Biochemist: The target is a DUF192 domain-containing protein from Hyphomicrobiaceae: MVPFASGHAEGTGTLVLKTHSGDHAYTVEIAEDPGEKARGLMFRRDLPKDHGMIFLYDPPQPTSMWMRNTAIPLDMIFITEQGTVLRIEANTEPFSTDIISSGGETVAVLELNAGEAAKVGLKPGDRVVFPGLGTEKALESEGTGLW

The starting binder is: RRVPEVPDPISLAAAEALARAIMRRYPNALALIETEVEDGERYLFLYVFYNADEDDEPSDDDFTVFRARPR

Structure prediction before any mutation:
């Protein structure tokens, strides 16, 4: 449990959805370690306007999400290694234990209040701007850099 | 706490089924399935956090982790 020890606004960042209707900015909490990701937005009574949570995964992998202990209906947005929307599961059912699968390789899942994706016109293929997403050639660090 | 036996190797579908079974049996448990690379090898991890009550923050001491090769 590290985020609150530093006195910074650690664990949040700015995320921008680029849609046909324009750019839409959100303040997102960042879930990166296993405990943060397992908890997600569980037990929250609300999610402030223009806020969300982004879950980060490395390496790219299929992801499985659910609404256990989650009272806030959400839009779940699955994001590819290229920083584009793979799939949107809109208006999730609170408290459901049904598994919501990414349907492909992802590096992030973005959760917003239910209805946000529709409101801004977000579609599969749209770009998500967030530090570290969409670094196409950086993943070939290889190359080079094997190990 | 004890969870059902974890197959090794394990498929993602089997890990999902196991996570659901754990959360049904232990109402306050949380689960996370993710792939991680250790020493150049891919492993599927199932993290289980017990006692995830509304008022308590999860701690690193409150979980069990199972690691298996992916299938």
């Amino acid at each position: 449990m590290v985020p609150f020890a530093s006195g910074h606004a650690e664990g949040t960042g700015t995320l921008v959805l680029k849609t046909h209707s324009g750019d839409h900015a959100y303040t997102v909490e960042i879930a990166e370690d296993p405990g943060e990701k397992a908890r997600g937005l569980m037990f929250r009574r609300d999610l402030p306007k223009d806020h969300g949570m982004i879950f980060l995964y490395d390496p790219p992998q299929p992801t499985s999400m659910w609404m256990r202990n989650t009272a806030i209906p959400l839009d779940m947005i699955f994001i590819t290694e290229q920083g584009t929307v793979l799939r949107i599961e809109a208006n999730t059912e609170p408290f459901s234990t049904d598994i919501i699968s990414s349907g492909g390789e992802t590096v992030a899942v973005l959760e917003l209040n239910a209805g946000e994706a529709a409101k801004v016109g977000l579609k599969p293929g749209d770009r998500v701007v967030f530090p570290g997403l969409g670094t196409e050639k950086a993943l070939e660090s290889e190359g080079t850099g094997l190990w | 706490r004890r969870v059902p036996e974890v197959p090794d190797p394990i498929s993602l579908a089997a890990a999902e089924a196991l996570a659901r079974a754990i959360m049904r049996r232990y109402p306050n448990a949380l689960a996370l399935i993710e792939t991680e690379v250790e020493d150049g090898e891919r492993y599927l991890f199932l993290y289980v956090f017990y006692n995830a009550d509304e008022d308590d923050e999860p701690s690193d001491d409150d979980f069990t982790v199972f690691r298996a090769r992916p299938r």

Structural biologist: All structures and binding effects here are computed estimates, untested by experiment.

Biochemist: If the first round makes E16K/M23F/A52M in the binder, does binding suffer?

Structural biologist: Yes, predicted binding suffers badly. Helix residue E16 hydrogen-bonds to target S64, M23 rests against target W66 and R68, and A52 has no lasting contact. The variant cannot be placed reliably, and no single edit can be blamed.

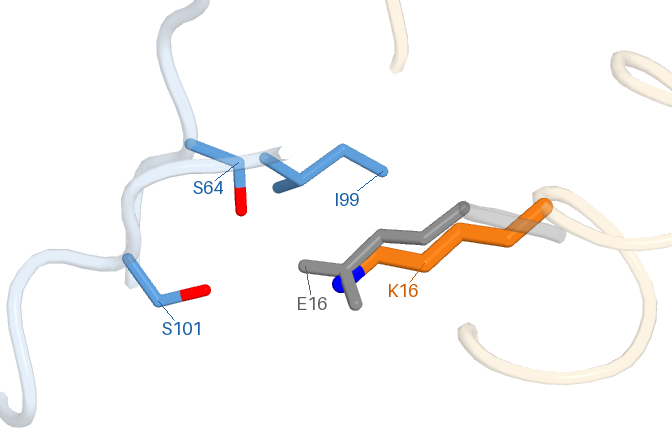
E16K beside target S64, I99 and S101, with the old side chain gray, the new one orange and target residues blue. Only one of the repeated predictions is pictured each time, with dashes for its possible hydrogen bonds; the description keeps to bonds found in a majority of the models.

Biochemist: Give me a call on A29E/R42A/E57K: keep, cut or indifferent?

Structural biologist: Cut; predicted binding worsens sharply. A29's backbone hydrogen-bonds to target R68, R42 grazes target P59 and P60, and E57 has no stable partner. The variant's position is uncertain, and these contacts don't identify a cause.

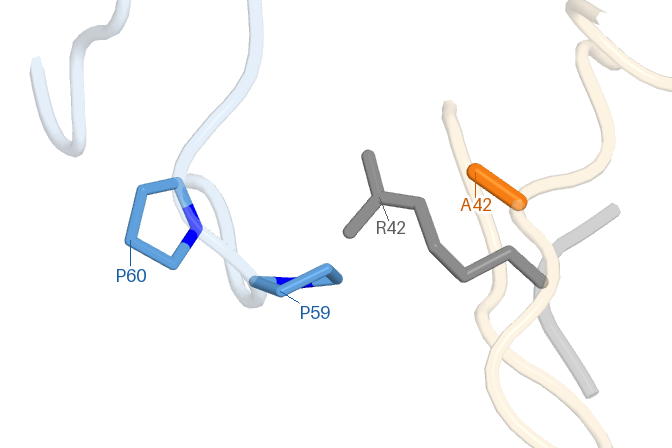
R42A near target P59 and P60, overlaid on the earlier pose.

Biochemist: Does E16R/V37F/F49N bind more tightly or more loosely than the running best?

Structural biologist: Far more loosely, by prediction, with no dependable docking. Besides reversing E16's charge, it enlarges V37 against target P59 and removes the F49 ring covering target P34, G35 and A38. Any of these could hurt.

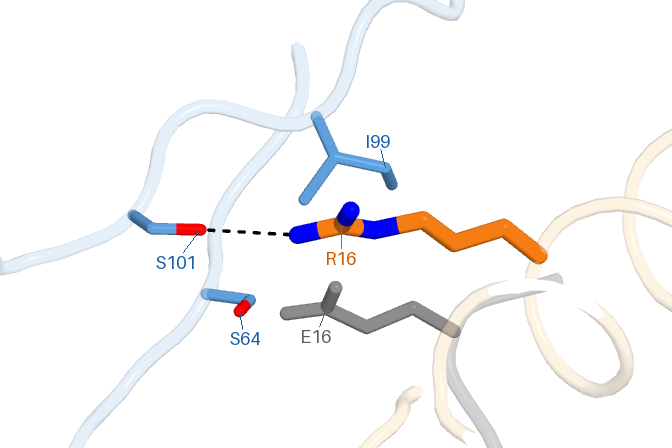
E16R beside target S64, I99 and S101.

Biochemist: Compare Y26W/R42K/Y47D with the running best: which binds more tightly?

Structural biologist: The running best, by a wide predicted margin. Y26's backbone bonds to target R68, and Y47 leans on target P34. Aspartate is a poor substitute for a ring against proline, but this unsettled model cannot separate the edits.

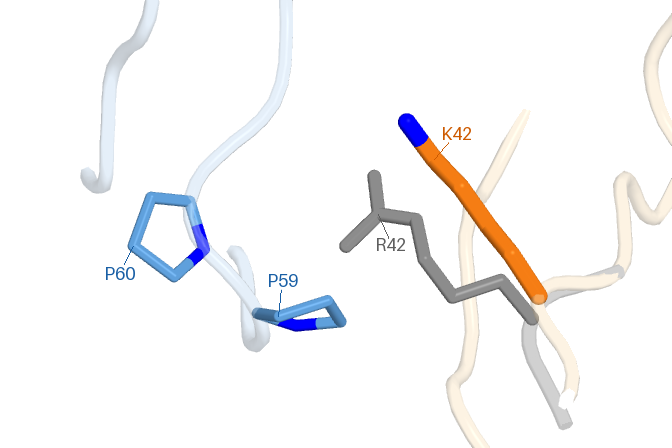
R42K near target P59 and P60, overlaid on the earlier pose.

Biochemist: Should I prioritize E54R?

Structural biologist: No; predicted binding falls. Loop residue E54 touches target F43 and forms a salt bridge with target R45. Arginine leaves the docking uncertain, plausibly because it brings positive charge toward target R45 and R39.

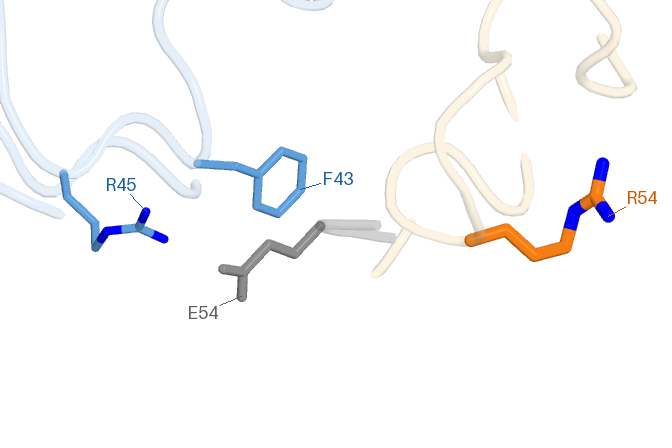
E54R near target F43 and R45, overlaid on the earlier pose.

Biochemist: Would L12F hurt binding?

Structural biologist: No, it should hold steady in the prediction, so the start remains the running best. The larger helix side chain keeps target P62 and adds T63. Elsewhere, E16 gains a hydrogen bond to target S101, L30 trades target R39 for R68, and L32 loses target A38. Gains and losses may cancel.

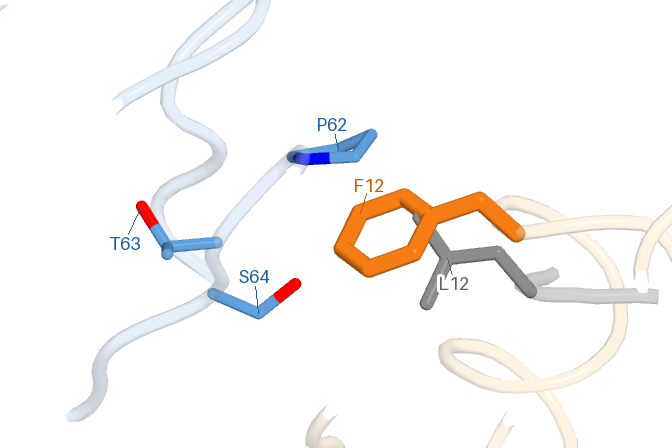
L12F beside target P62, T63 and S64.

Biochemist: Keep or cut T35K?

Structural biologist: Cut; modelled binding drops steeply. T35, on the first strand, sits against target P59 and Q61 and bonds to Q61 through its backbone. With lysine, no clear arrangement emerges. Threonine's short, branched side chain favors strands and probably suits this close approach.

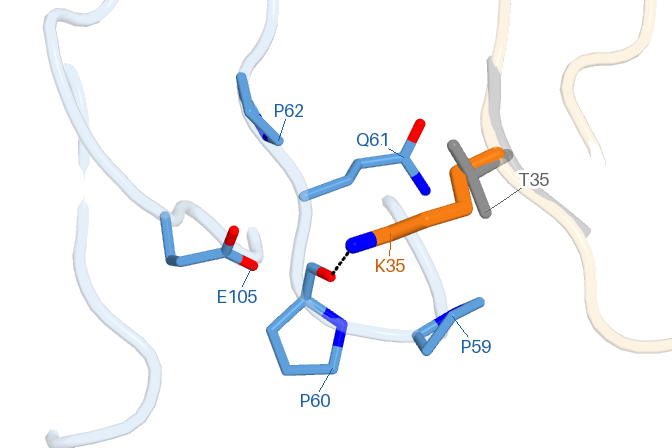
T35K beside target P59, P60, Q61, P62 and E105.

Biochemist: Is E16R/E36F/A52G tighter or looser?

Structural biologist: Much looser in the prediction, with no trustworthy placement. E36 only brushes target P59, and A52 has no regular partner. Every variant making position 16 positive has fared badly, hinting that glutamate's bond to target S64 matters, though other edits always came along.

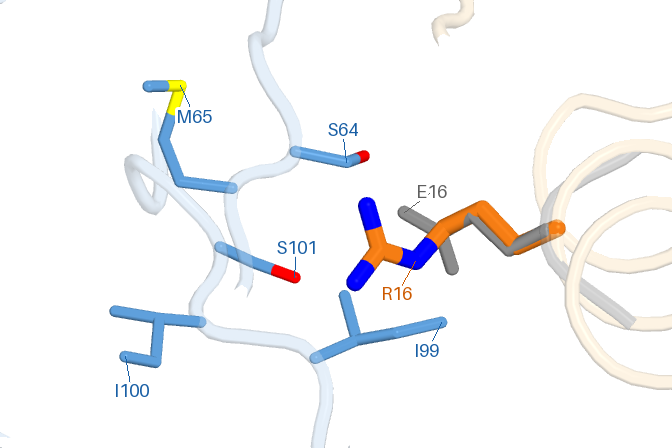
E16R near target S64, M65, I99, I100 and S101, overlaid on the earlier pose.

Biochemist: Which binds more tightly, M23V or the running best?

Structural biologist: M23V, by a large predicted margin, and it becomes the running best. Valine still lies against target W66 and R68, while the backbone hydrogen bond to R68 disappears. The contacts don't explain the gain; perhaps a compact, less flexible side chain seats the helix better.

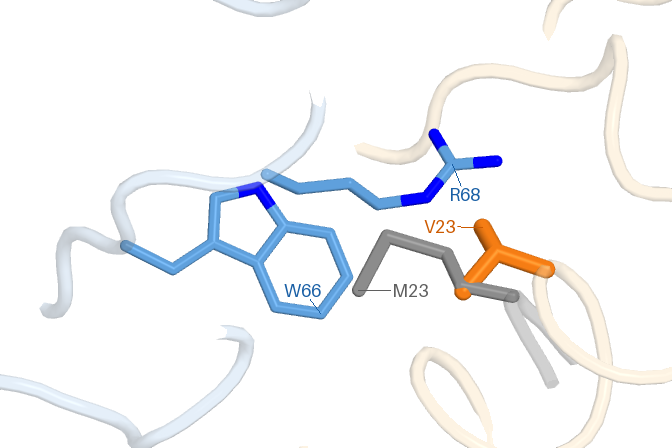
M23V beside target W66 and R68.

Biochemist: Does F49Y deserve priority?

Structural biologist: No; expected binding falls. F49, on the second strand, covers P34, G35 and A38 of a target helix, whereas tyrosine holds no lasting contact. The added hydroxyl may not fit that close, nonpolar surface. Contacts gained by L12, A31 and E54 evidently don't compensate.

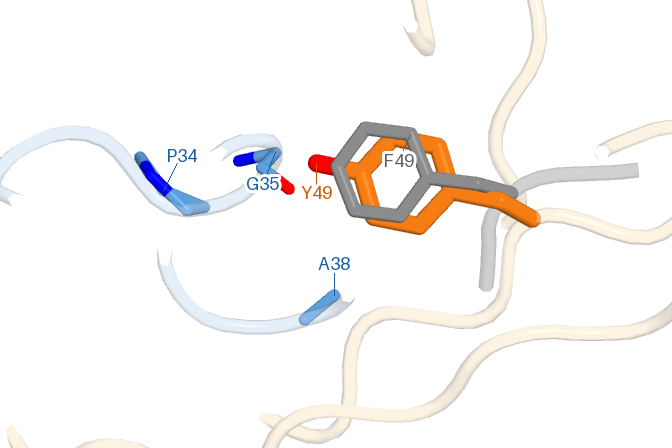
F49Y beside target P34, G35 and A38.

Biochemist: Does binding suffer with L32N?

Structural biologist: No, predicted binding holds steady, and the edit is not adopted. Leucine on the first strand touches target P34, K37 and A38; the smaller, polar asparagine retains only A38. Those extra contacts seem dispensable.

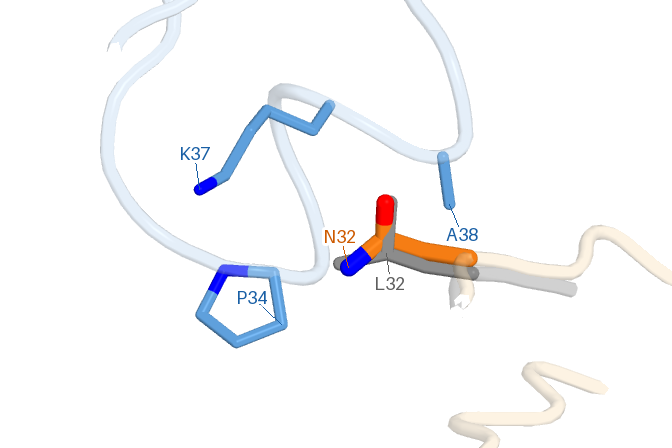
L32N beside target P34, K37 and A38.

Biochemist: What is your call on L30K/L32Q/Y47V?

Structural biologist: Cut; computed binding is far worse, and the docking is unresolved. L30 nestles among target A38, R39 and M42, where lysine would put positive charge beside arginine. Valine also removes Y47's ring from target P34. Since position 32 tolerates asparagine, I suspect those two edits more, without proof.

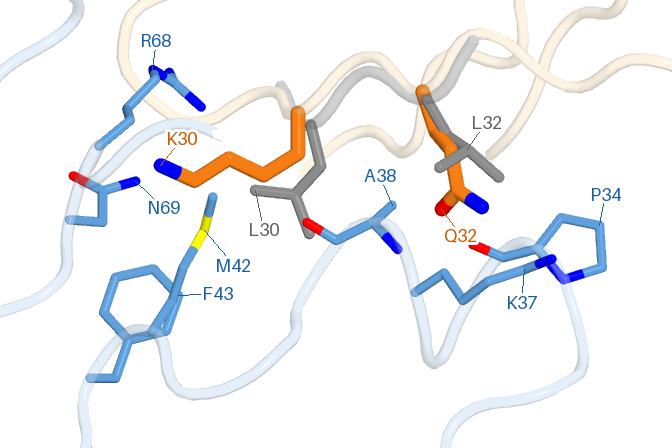
L30K and L32Q near target P34, K37, A38, M42, F43, R68 and N69, overlaid on the earlier pose.

Biochemist: Does A31V/L32N/F45N bind more tightly or more loosely?

Structural biologist: More tightly, as modelled, so all three carry forward. A31 merely skims target A38, while valine reaches target W66, adding nonpolar contact with its ring. N32 again keeps only target A38, and position 45 has no stable contact either way. L32N alone was neutral, so V31 is a plausible contributor, but it isn't separated from F45N.

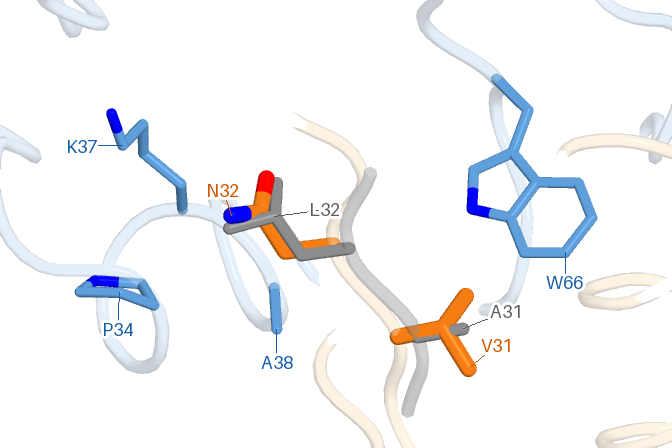
L32N and A31V beside target P34, K37, A38 and W66.

Biochemist: Between E57V and the running best, which is tighter?

Structural biologist: Neither; they look equivalent in the prediction, so the running best stands. Loop residue E57 has no steady partner, while valine meets target E36 and neighboring P58 gains target G35. Those added contacts bring no evident benefit.

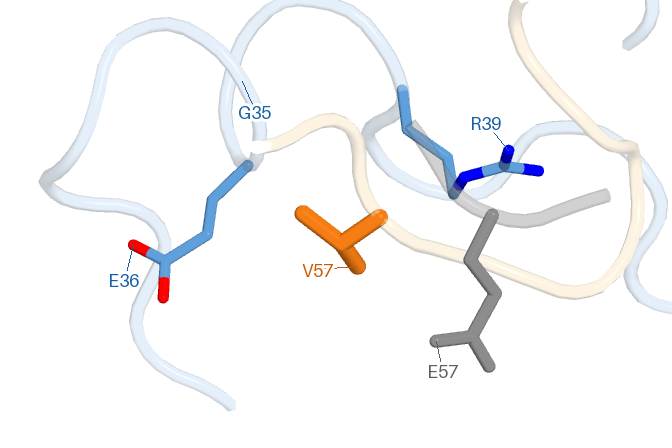
E57V near target G35, E36 and R39, with the old binder overlaid on the new pose.

Biochemist: Should I prioritize E34Y/E36Q/R42Y?

Structural biologist: No; predicted binding falls sharply, with no convincing placement. E34 forms a salt bridge with target K37 and rests on target Y57, whereas E36 and R42 only graze the target loop around P59. Losing the charge pair is a likely cause, though it isn't isolated.

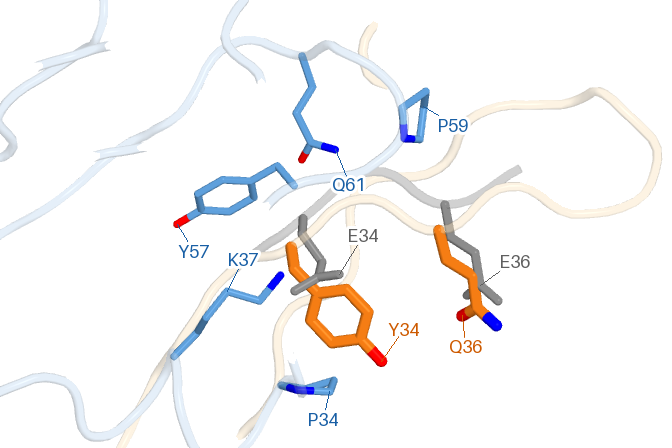
E34Y and E36Q near target P34, K37, Y57, P59 and Q61, overlaid on the earlier pose.

Biochemist: Would E54P/E57V/F63Q hurt binding?

Structural biologist: No, predicted binding improves, and all three are kept. In the running best, E54 touches target F43 but no longer pairs with R45. Proline retains F43 and adds a backbone hydrogen bond to target R39, perhaps by stiffening the loop. V57 and P58 again meet target E36 and G35, and Q63 newly brushes target P34. E57V alone was neutral, so the gain probably involves E54P, F63Q or the combination.

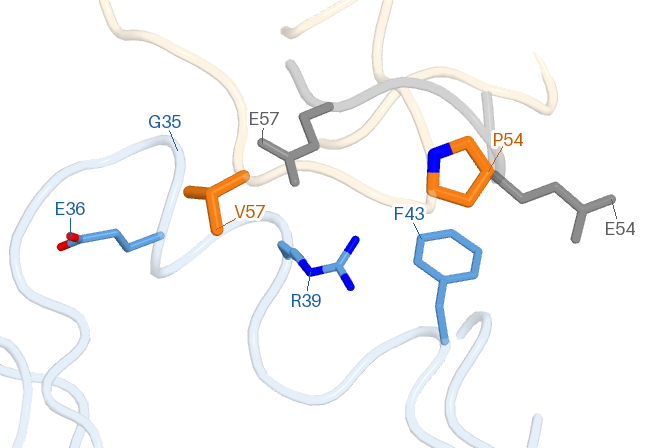
E54P and E57V beside target G35, E36, R39 and F43.

Biochemist: Which design is best overall?

Structural biologist: The one carrying M23V/A31V/L32N/F45N/E54P/E57V/F63Q, predicted to bind far better than the start, with a confidently modelled interface: RRVPEVPDPISLAAAEALARAIVRRYPNALVNIETEVEDGERYLNLYVFYNADPDDVPSDDDQTVFRARPR

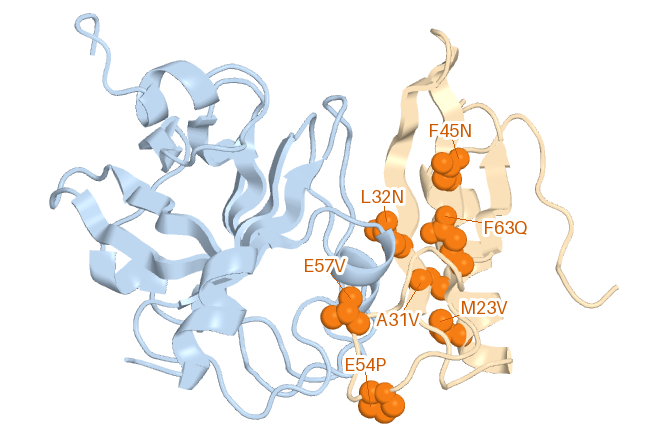
The final complex, with the target pale blue, the binder pale orange and side chains differing from the start as orange spheres.

Biochemist: What does this target want from a binder?

Structural biologist: The predictions favor compact nonpolar side chains against target W66: valine at binder position 23 and, less certainly, 31. Binder L30, Y47 and F49 cover the target helix from P34 to R39, with phenylalanine preferred over tyrosine at 49. Binder T35 and V37 lie against target P59, where threonine at 35 fares far better than lysine.

The favored design's polar anchors include binder E34 to target K37, E16 to target S64 and R20 to target T97, plus backbone bonds from P27 and A29 to target R68, and from P54 and D56 to target R39. Binder positions 12, 32 and 57 tolerate the changes tried.

The predictions argue against lysine at 35, arginine at 54 and tyrosine at 49. On weaker evidence from combined edits, they also disfavor positive charge at 16 or 30, and giving up glutamate at 34 or the ring at 47.